# Swapping side chains on a minibinder for a Pseudonocardia NTF2 family protein

The target was a nuclear transport factor 2 (NTF2) family protein from Pseudonocardia, or possibly one domain of it. The site was a mostly helical patch of small residues, bordered by tryptophans and charged side chains.

Target sequence: MTERTTGAAADDAAARNVAVLRTGYAAFESWDVPIVLALLDPDVRWVEASGGPFAGTFVGPEDVAAGVFGRVASEWAEFHVEPEEYIASGDAVAVLGTCRGTYRSTGKSMTSRFVHLYRFRDGRITRYESIDDTAVLNTVVG

The starting minibinder, 63 residues long: MSKRANKILIKFLEKVPKDPVINNFVEIVSQLLKVADENGEKLTKKEAYAVAYDFREKVKREQ

In silico complex, binder last:
């Protein structure tokens, strides 16, 4: 029988993955986008919830920089992400929290709940998917 | 777009190759921040991302 990762080693990896995400959310709050991009695998697949104002699939850090962060900067006068709970298992982390924002063209504000789902390999994010309350988000767009 | 952001974008366009590559988005942002600083203009990181995004989308529509 080949050696398997022990429970303590698996717990350490999950804790490191959560720490990576805490760094990413803090960096986004200060618009230190290069710090966020450095956490991503070069082939990261980033999926924003369909039917909402962020919808899209973005592959690689440059596509994420433009399609996610550039779009938010352009379309939202304010946008803040407040992670509240981290649930880690294996190479996956689910983050539950609240986002708040003001859509630039309408001046309307919202508060909405989210789940962000992450996958990791070697301490880098390989997958992201947002699960959003698109009904709430869509109230501010039009 | 603000007068300040438009001024910075115009100066950026005077200094860089006329073939902006979409896969160079972070470089566009970096150059916008550099041009703003060189011209004594304040441009926040968020504003630079917004300007770069709007520029990229305009270029895509014109192609």

Every structure and outcome here was computed, and none was tested at the bench.

The binder's fourth helix lay across the target's Trp31 and its stretch from Ala66 to Ser74, while the third helix met the target around Glu62. Each mutant made one swap in the working design, meaning the best sequence so far, and was compared with it.

## 1. Lys46 to Phe

The binder's Lys46 rested against the target's Trp31 and Ala73 and hydrogen bonded to the backbone of Trp76 and Ala77, close to the similarly charged Arg104. With Phe here, predicted engagement was preserved, and the working design stayed put.

The ring touched Trp31, Ala73, Trp76 and Ala77, while the binder's Val26 stopped packing against the target's Glu62. Nonpolar contact and relief from charge repulsion may have offset the lost hydrogen bonds.

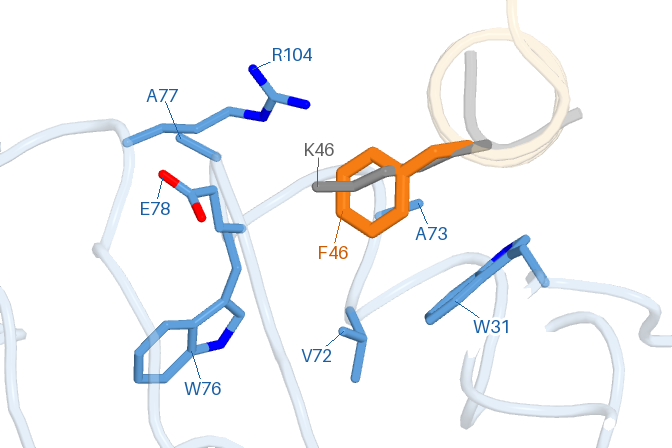
Lys46 to Phe near the target's Trp31, Ala73, Trp76, Ala77 and Arg104, with the old side chain gray, the new one orange and target residues blue. Each close-up shows one of several predicted models, with close polar atoms joined by dashes; the text counts only contacts that most of the models share.

## 2. Ala50 to Gly

The binder's Ala50 sat against the target's Ala73 and Ser74. Swapping it for Gly seemed to leave predicted affinity intact.

Gly only grazed the target's Gly70, Ala73 and Ser74. The binder's Tyr49 lost contact with Gly70, and its Lys45 gained a hydrogen bond to the backbone of the target's Ser30. The methyl group apparently contributed little.

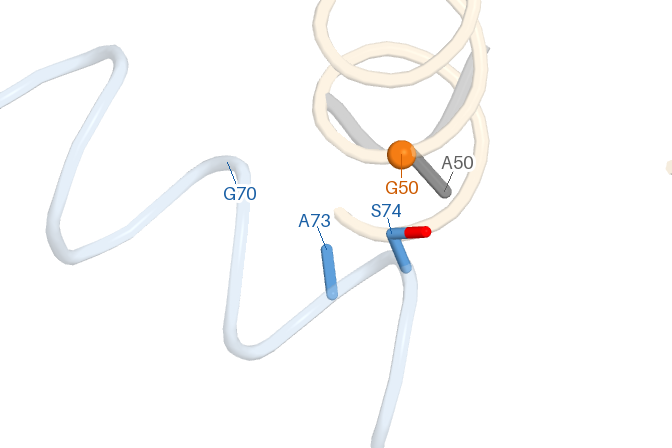
Ala50 to Gly beside the target's Gly70, Ala73 and Ser74.

## 3. Asp19 to Glu

Asp19, in the binder's second helix, had no lasting contact with the target. With Glu in its place, predicted binding was essentially unchanged.

Glu made no steady contact either. Lengthening an acidic side chain away from the interface probably altered little.

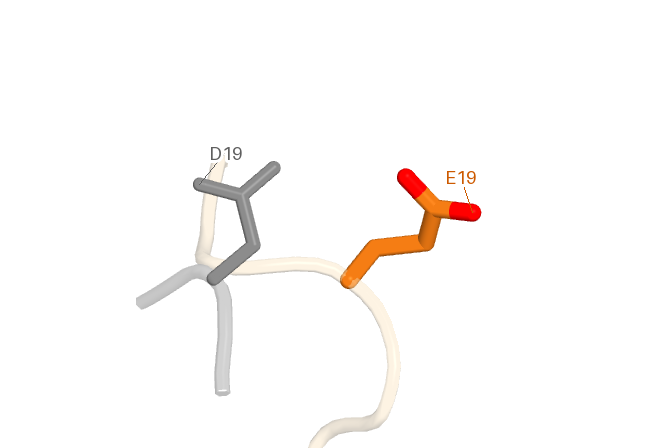
Asp19 to Glu, with no target residue near enough to draw.

## 4. Tyr53 to Asp

The binder's Tyr53 lay across the target's Ala66, Gly70, Arg71 and Ser74. The Asp form was predicted to perform far worse than the working design.

It could not be placed on the target with confidence, so there were no new contacts to read. Glycine and alanine leave a helix face open for a broad ring to lie on, and a short, charged side chain probably could not cover that surface.

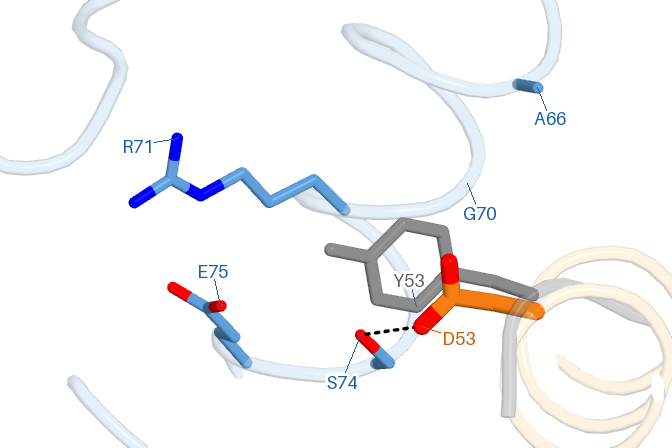
Tyr53 to Asp, shown with the target's Ala66, Gly70, Arg71, Ser74 and Glu75.

## 5. Arg56 to Asn

The binder's Arg56 leaned on the target's Ala66. After the swap to Asn, the complex was predicted to form about as readily.

The shorter Asn had no steady hold on the target, which suggested that this contact was dispensable.

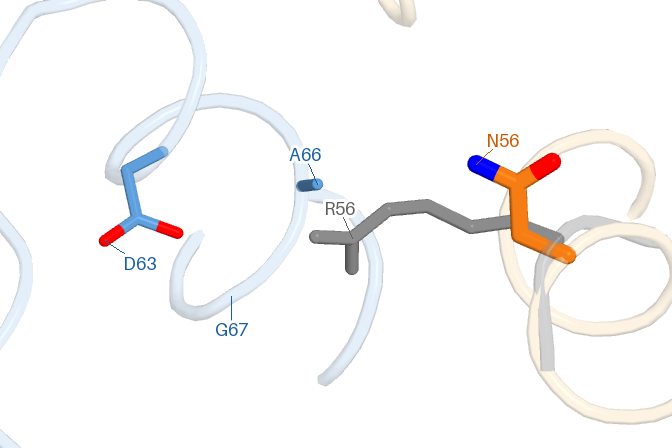
Arg56 to Asn near the target's Asp63, Ala66 and Gly67.

## 6. Lys46 to Met

Met replaced the binder lysine that touched the target's Trp31 and Ala73 and bonded to the backbone of Trp76 and Ala77. This mutant was expected to bind about as avidly as the working design.

Met kept Trp31 and Ala73 and reached Glu78, without the hydrogen bonds. The binder also lost packing from Val26 to Glu62, Ala50 to Ser74 and Arg56 to Ala66. Lys, Phe and Met all offer a sizeable hydrocarbon surface, which may have mattered more than charge.

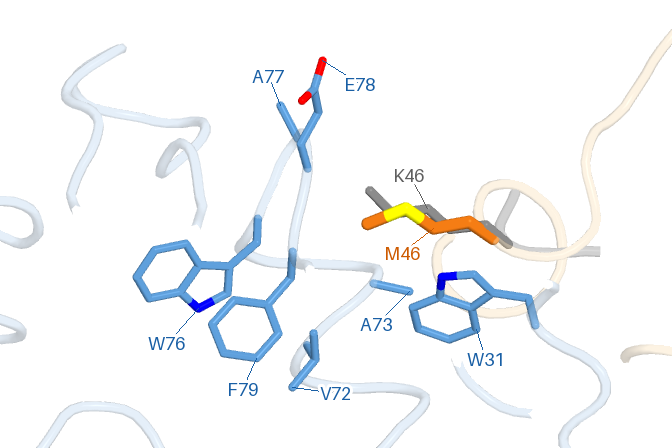
Lys46 to Met, with target residues including Trp31, Ala73, Trp76 and Glu78.

## 7. Tyr53 to Asn

Here the binder's ring over the target's Ala66, Gly70, Arg71 and Ser74 gave way to a neutral amide. With Asn, predicted engagement was severely impaired.

Asn touched Gly70 and hydrogen bonded to Ser74, but the binder's Tyr49 came off Gly70 and its Ala50 came off Ser74. Since Asn is uncharged, missing ring surface explained both this and the Asp result better than charge did.

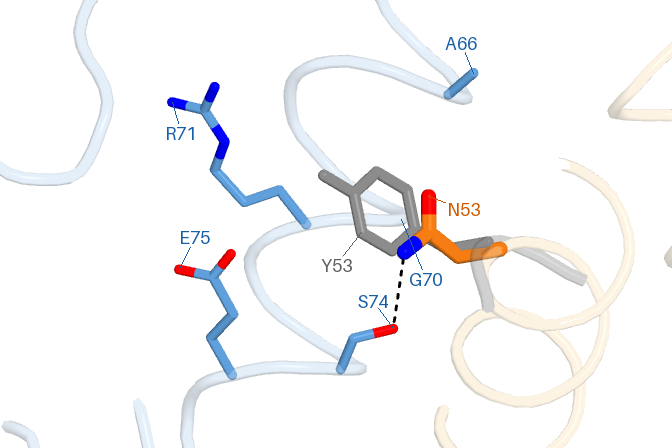
Tyr53 to Asn facing the target's Ala66, Gly70, Arg71 and Ser74.

## 8. Ala5 to Val

Ala5, in the binder's first helix, made no steady contact with the target. Val appeared to leave modelled affinity where it was.

Val stayed clear of the target too, and this sequence seemed to accommodate the extra bulk.

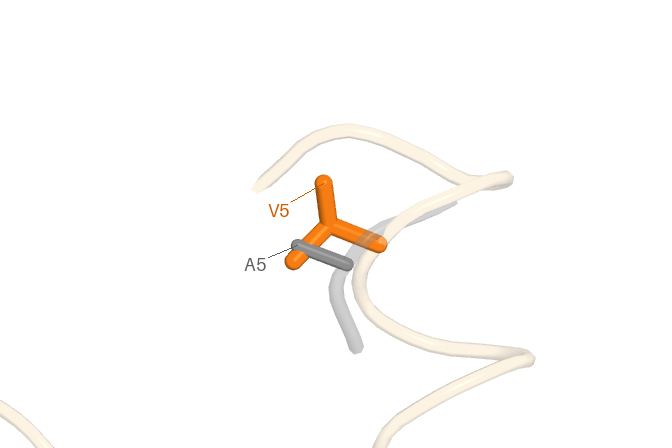
Ala5 to Val, too far from the target for any of its residues to appear.

## 9. Phe25 to Ile

The binder's Phe25 covered the target's Ala65, Ala66 and Gly70, and its backbone hydrogen bonded to Glu62. Predicted binding after the swap to Ile was about the same.

Ile kept the hydrogen bond and both alanines but missed Gly70. The binder also gave up packing from Val26 to Glu62, Tyr49 to Gly70 and Ala50 to Ser74. A backbone bond needs no particular side chain, and a smaller hydrophobe was apparently enough.

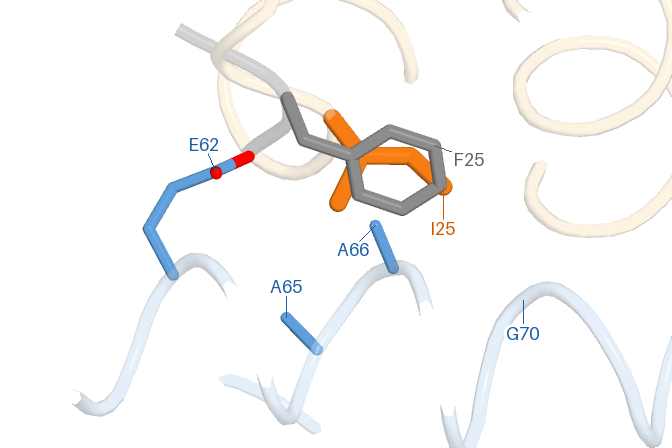
Phe25 to Ile next to the target's Glu62, Ala65, Ala66 and Gly70.

## 10. Ala50 to Glu

The binder's Ala50, nestled against the target's Ala73 and Ser74, became Glu. This form was predicted to perform on a par with the working design.

Glu kept those contacts and added a salt bridge to the target's Arg104. Exposed salt bridges often gain little, because both partners must shed water, which may be why this one brought no clear benefit.

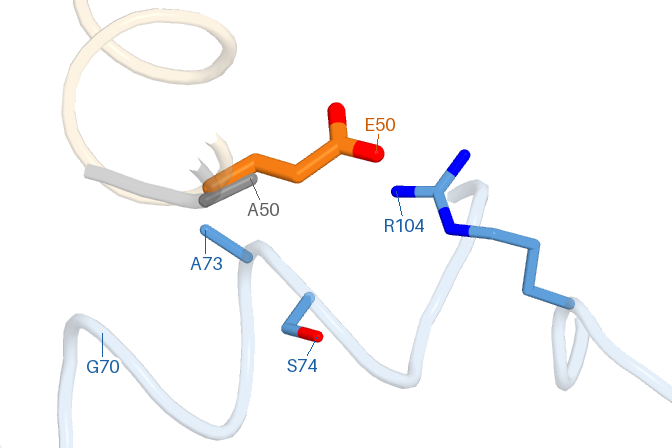
Ala50 to Glu with the target's Gly70, Ala73, Ser74 and Arg104.

## 11. Asn6 to Tyr

Asn6, in the binder's first helix, had no lasting contact with the target. With Tyr there, the complex was predicted to form more readily, and this mutant became the working design.

Tyr made no steady target contact either, so the interface did not explain the gain. It may have steadied the binder's own fold.

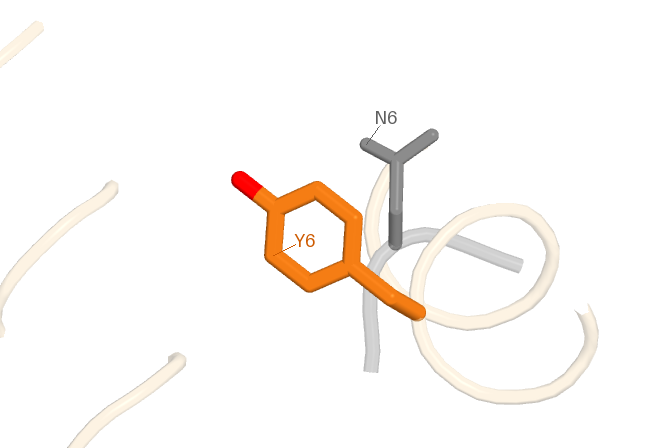
Asn6 to Tyr, with no target residue within drawing range.

## 12. Ala5 to Val, beside Tyr6

The binder's Ala5, still away from the target, was again swapped for Val. The mutant was expected to bind less avidly than the working design and was set aside.

Val again made no steady target contact. Because the same swap had been neutral beside Asn6, its cost seemed to depend on Tyr6, perhaps through crowding within the binder.

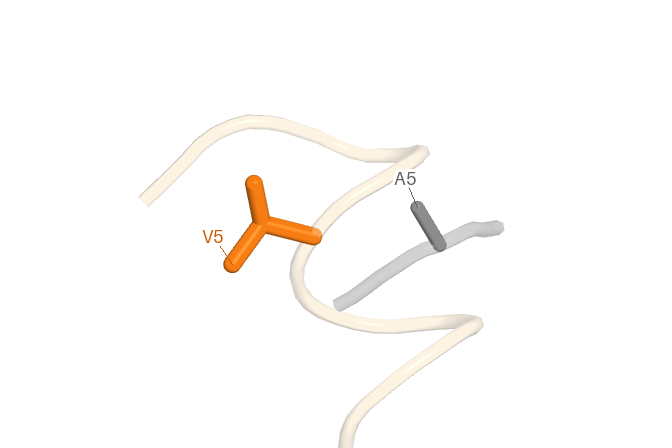
Ala5 to Val, with no target residue close enough to show.

## 13. Lys46 to Phe, with Tyr6

The binder's Lys46 still touched the target's Trp31 and Ala73 and bonded to the backbone of Trp76 and Ala77. With Phe instead, modelled engagement held steady.

The ring again packed against those same residues, while the binder's Ala50 lost the target's Ser74. Trading polar contacts for nonpolar ones once more looked like an even exchange.

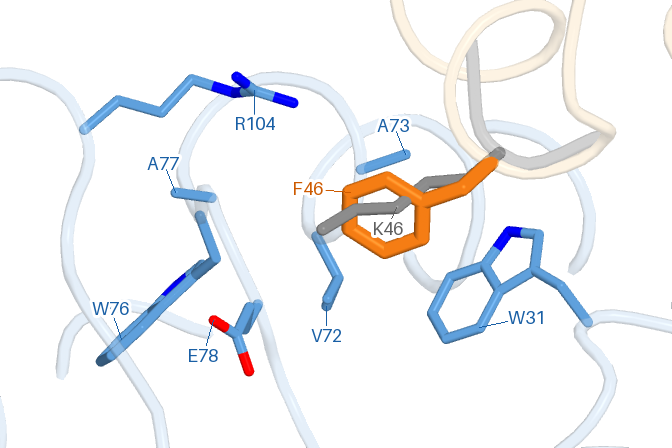
Lys46 to Phe among the target's Trp31, Ala73, Trp76, Ala77 and Arg104.

## 14. Ala50 to Gly, with Tyr6

This swap removed the binder's methyl group facing the target's Ala73 and Ser74. Predicted affinity seemed unaffected.

Gly just brushed the target's Gly70, Ala73 and Ser74, and the binder's Arg56 slipped off Ala66. With Ala, Gly and Glu all comparable, position 50 looked permissive.

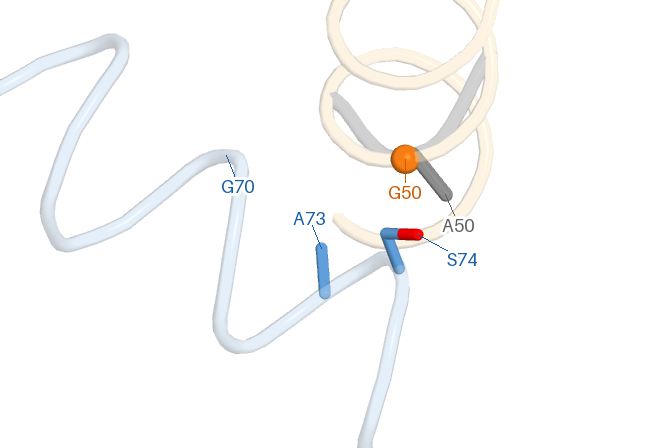
Ala50 to Gly opposite the target's Gly70, Ala73 and Ser74.

## 15. Tyr53 to Ser

The binder's Tyr53, spanning the target's Ala66, Gly70, Arg71 and Ser74, became Ser. Predicted binding was sharply reduced.

Ser touched only Gly70, and the binder's Tyr49 lost its own contact there. A hydroxyl without the ring presumably lacked the necessary reach and surface.

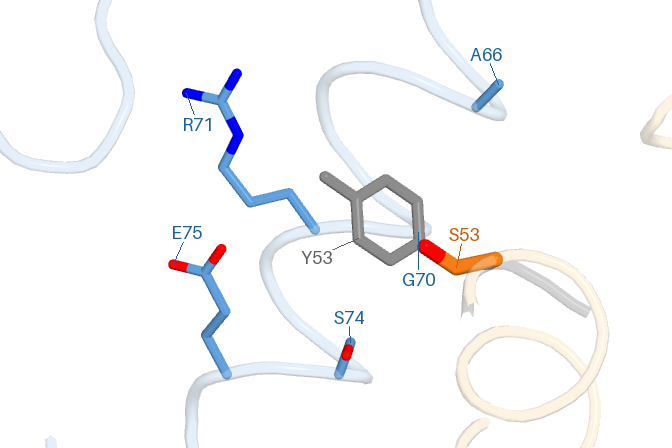
Tyr53 to Ser alongside the target's Ala66, Gly70, Arg71 and Ser74.

## 16. Pro20 to Ile

Pro20, in the binder's second helix, had no steady contact with the target. The Ile form was predicted to outperform the working design and took its place, keeping Tyr6.

Ile formed no lasting target contact, leaving the cause uncertain. Replacing proline frees the backbone and restores an amide hydrogen, which may have helped the binder's helices settle.

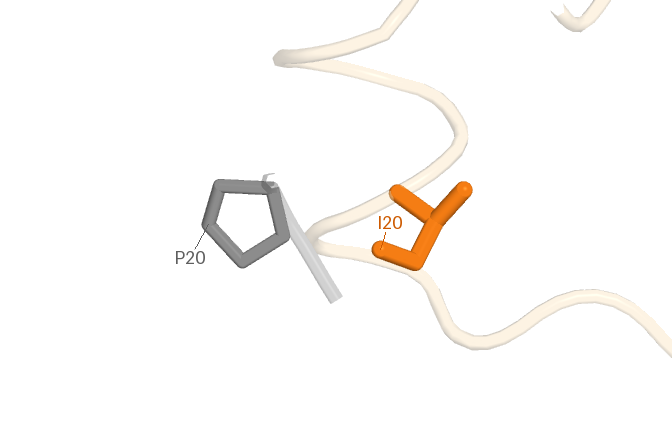
Pro20 to Ile, with the old binder laid onto the new pose and no target residue near enough to draw.

## 17. Tyr53 to Ile

Ile replaced the binder's ring lying on the target's Ala66, Gly70, Arg71 and Ser74. The complex was predicted to form far less readily.

Ile reached Ala66 and Gly70 but not Arg71 or Ser74. The binder's Phe25 also left Gly70, and its Lys46 lost the bond to Trp76's backbone. Hydrophobicity alone was apparently insufficient: like Asp, Asn and Ser, Ile lacked tyrosine's long, flat surface.

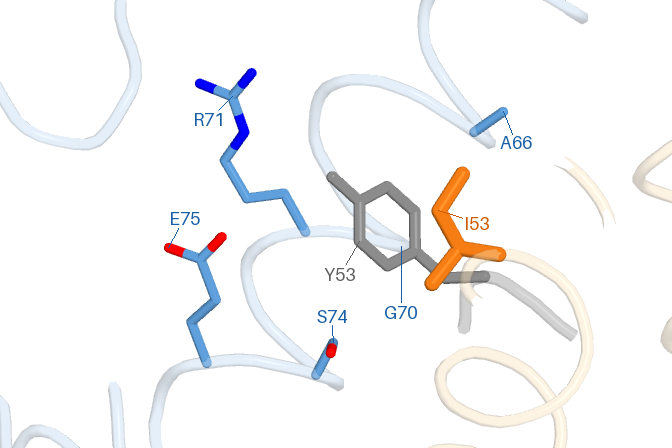
Tyr53 to Ile by the target's Ala66, Gly70, Arg71 and Ser74.

## The final design

The best design carried Asn6 to Tyr and Pro20 to Ile, and was predicted to bind far better than the start.

Final sequence: MSKRAYKILIKFLEKVPKDIVINNFVEIVSQLLKVADENGEKLTKKEAYAVAYDFREKVKREQ

Its confidently modelled interface matched the original, except that the binder's Lys45 no longer formed a salt bridge with the target's Asp32.

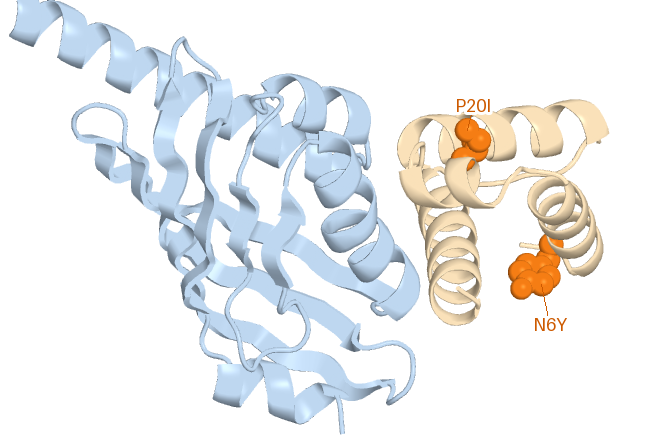
The final complex, with the target pale blue, the binder pale orange and the side chains that differ from the start as orange spheres.

## What this target wants

Above all, the predictions favored Tyr at binder position 53, covering the target's Ala66, Gly70, Arg71 and Ser74. They argued strongly against smaller residues there, polar or hydrophobic; other aromatics went untested.

They accepted Phe or Ile at binder position 25, over the target's Ala65 and Ala66, and Lys, Met or Phe at 46, against Trp31 and Ala73. Positions 50 and 56 were forgiving, and a salt bridge to the target's Arg104 added no clear advantage.

The modelled interface also included binder Lys45 and Tyr49 on the target's Trp31, Asp54 bonded to Ser74, and the backbone of residues 25 and 26 bonded to Glu62. Val26, Lys45, Tyr49 and Asp54 were never swapped, so their importance remained open.

Away from the interface, where both gains arose, the predictions favored Tyr6 and Ile20 in the binder, and avoiding Val5 once Tyr6 was present.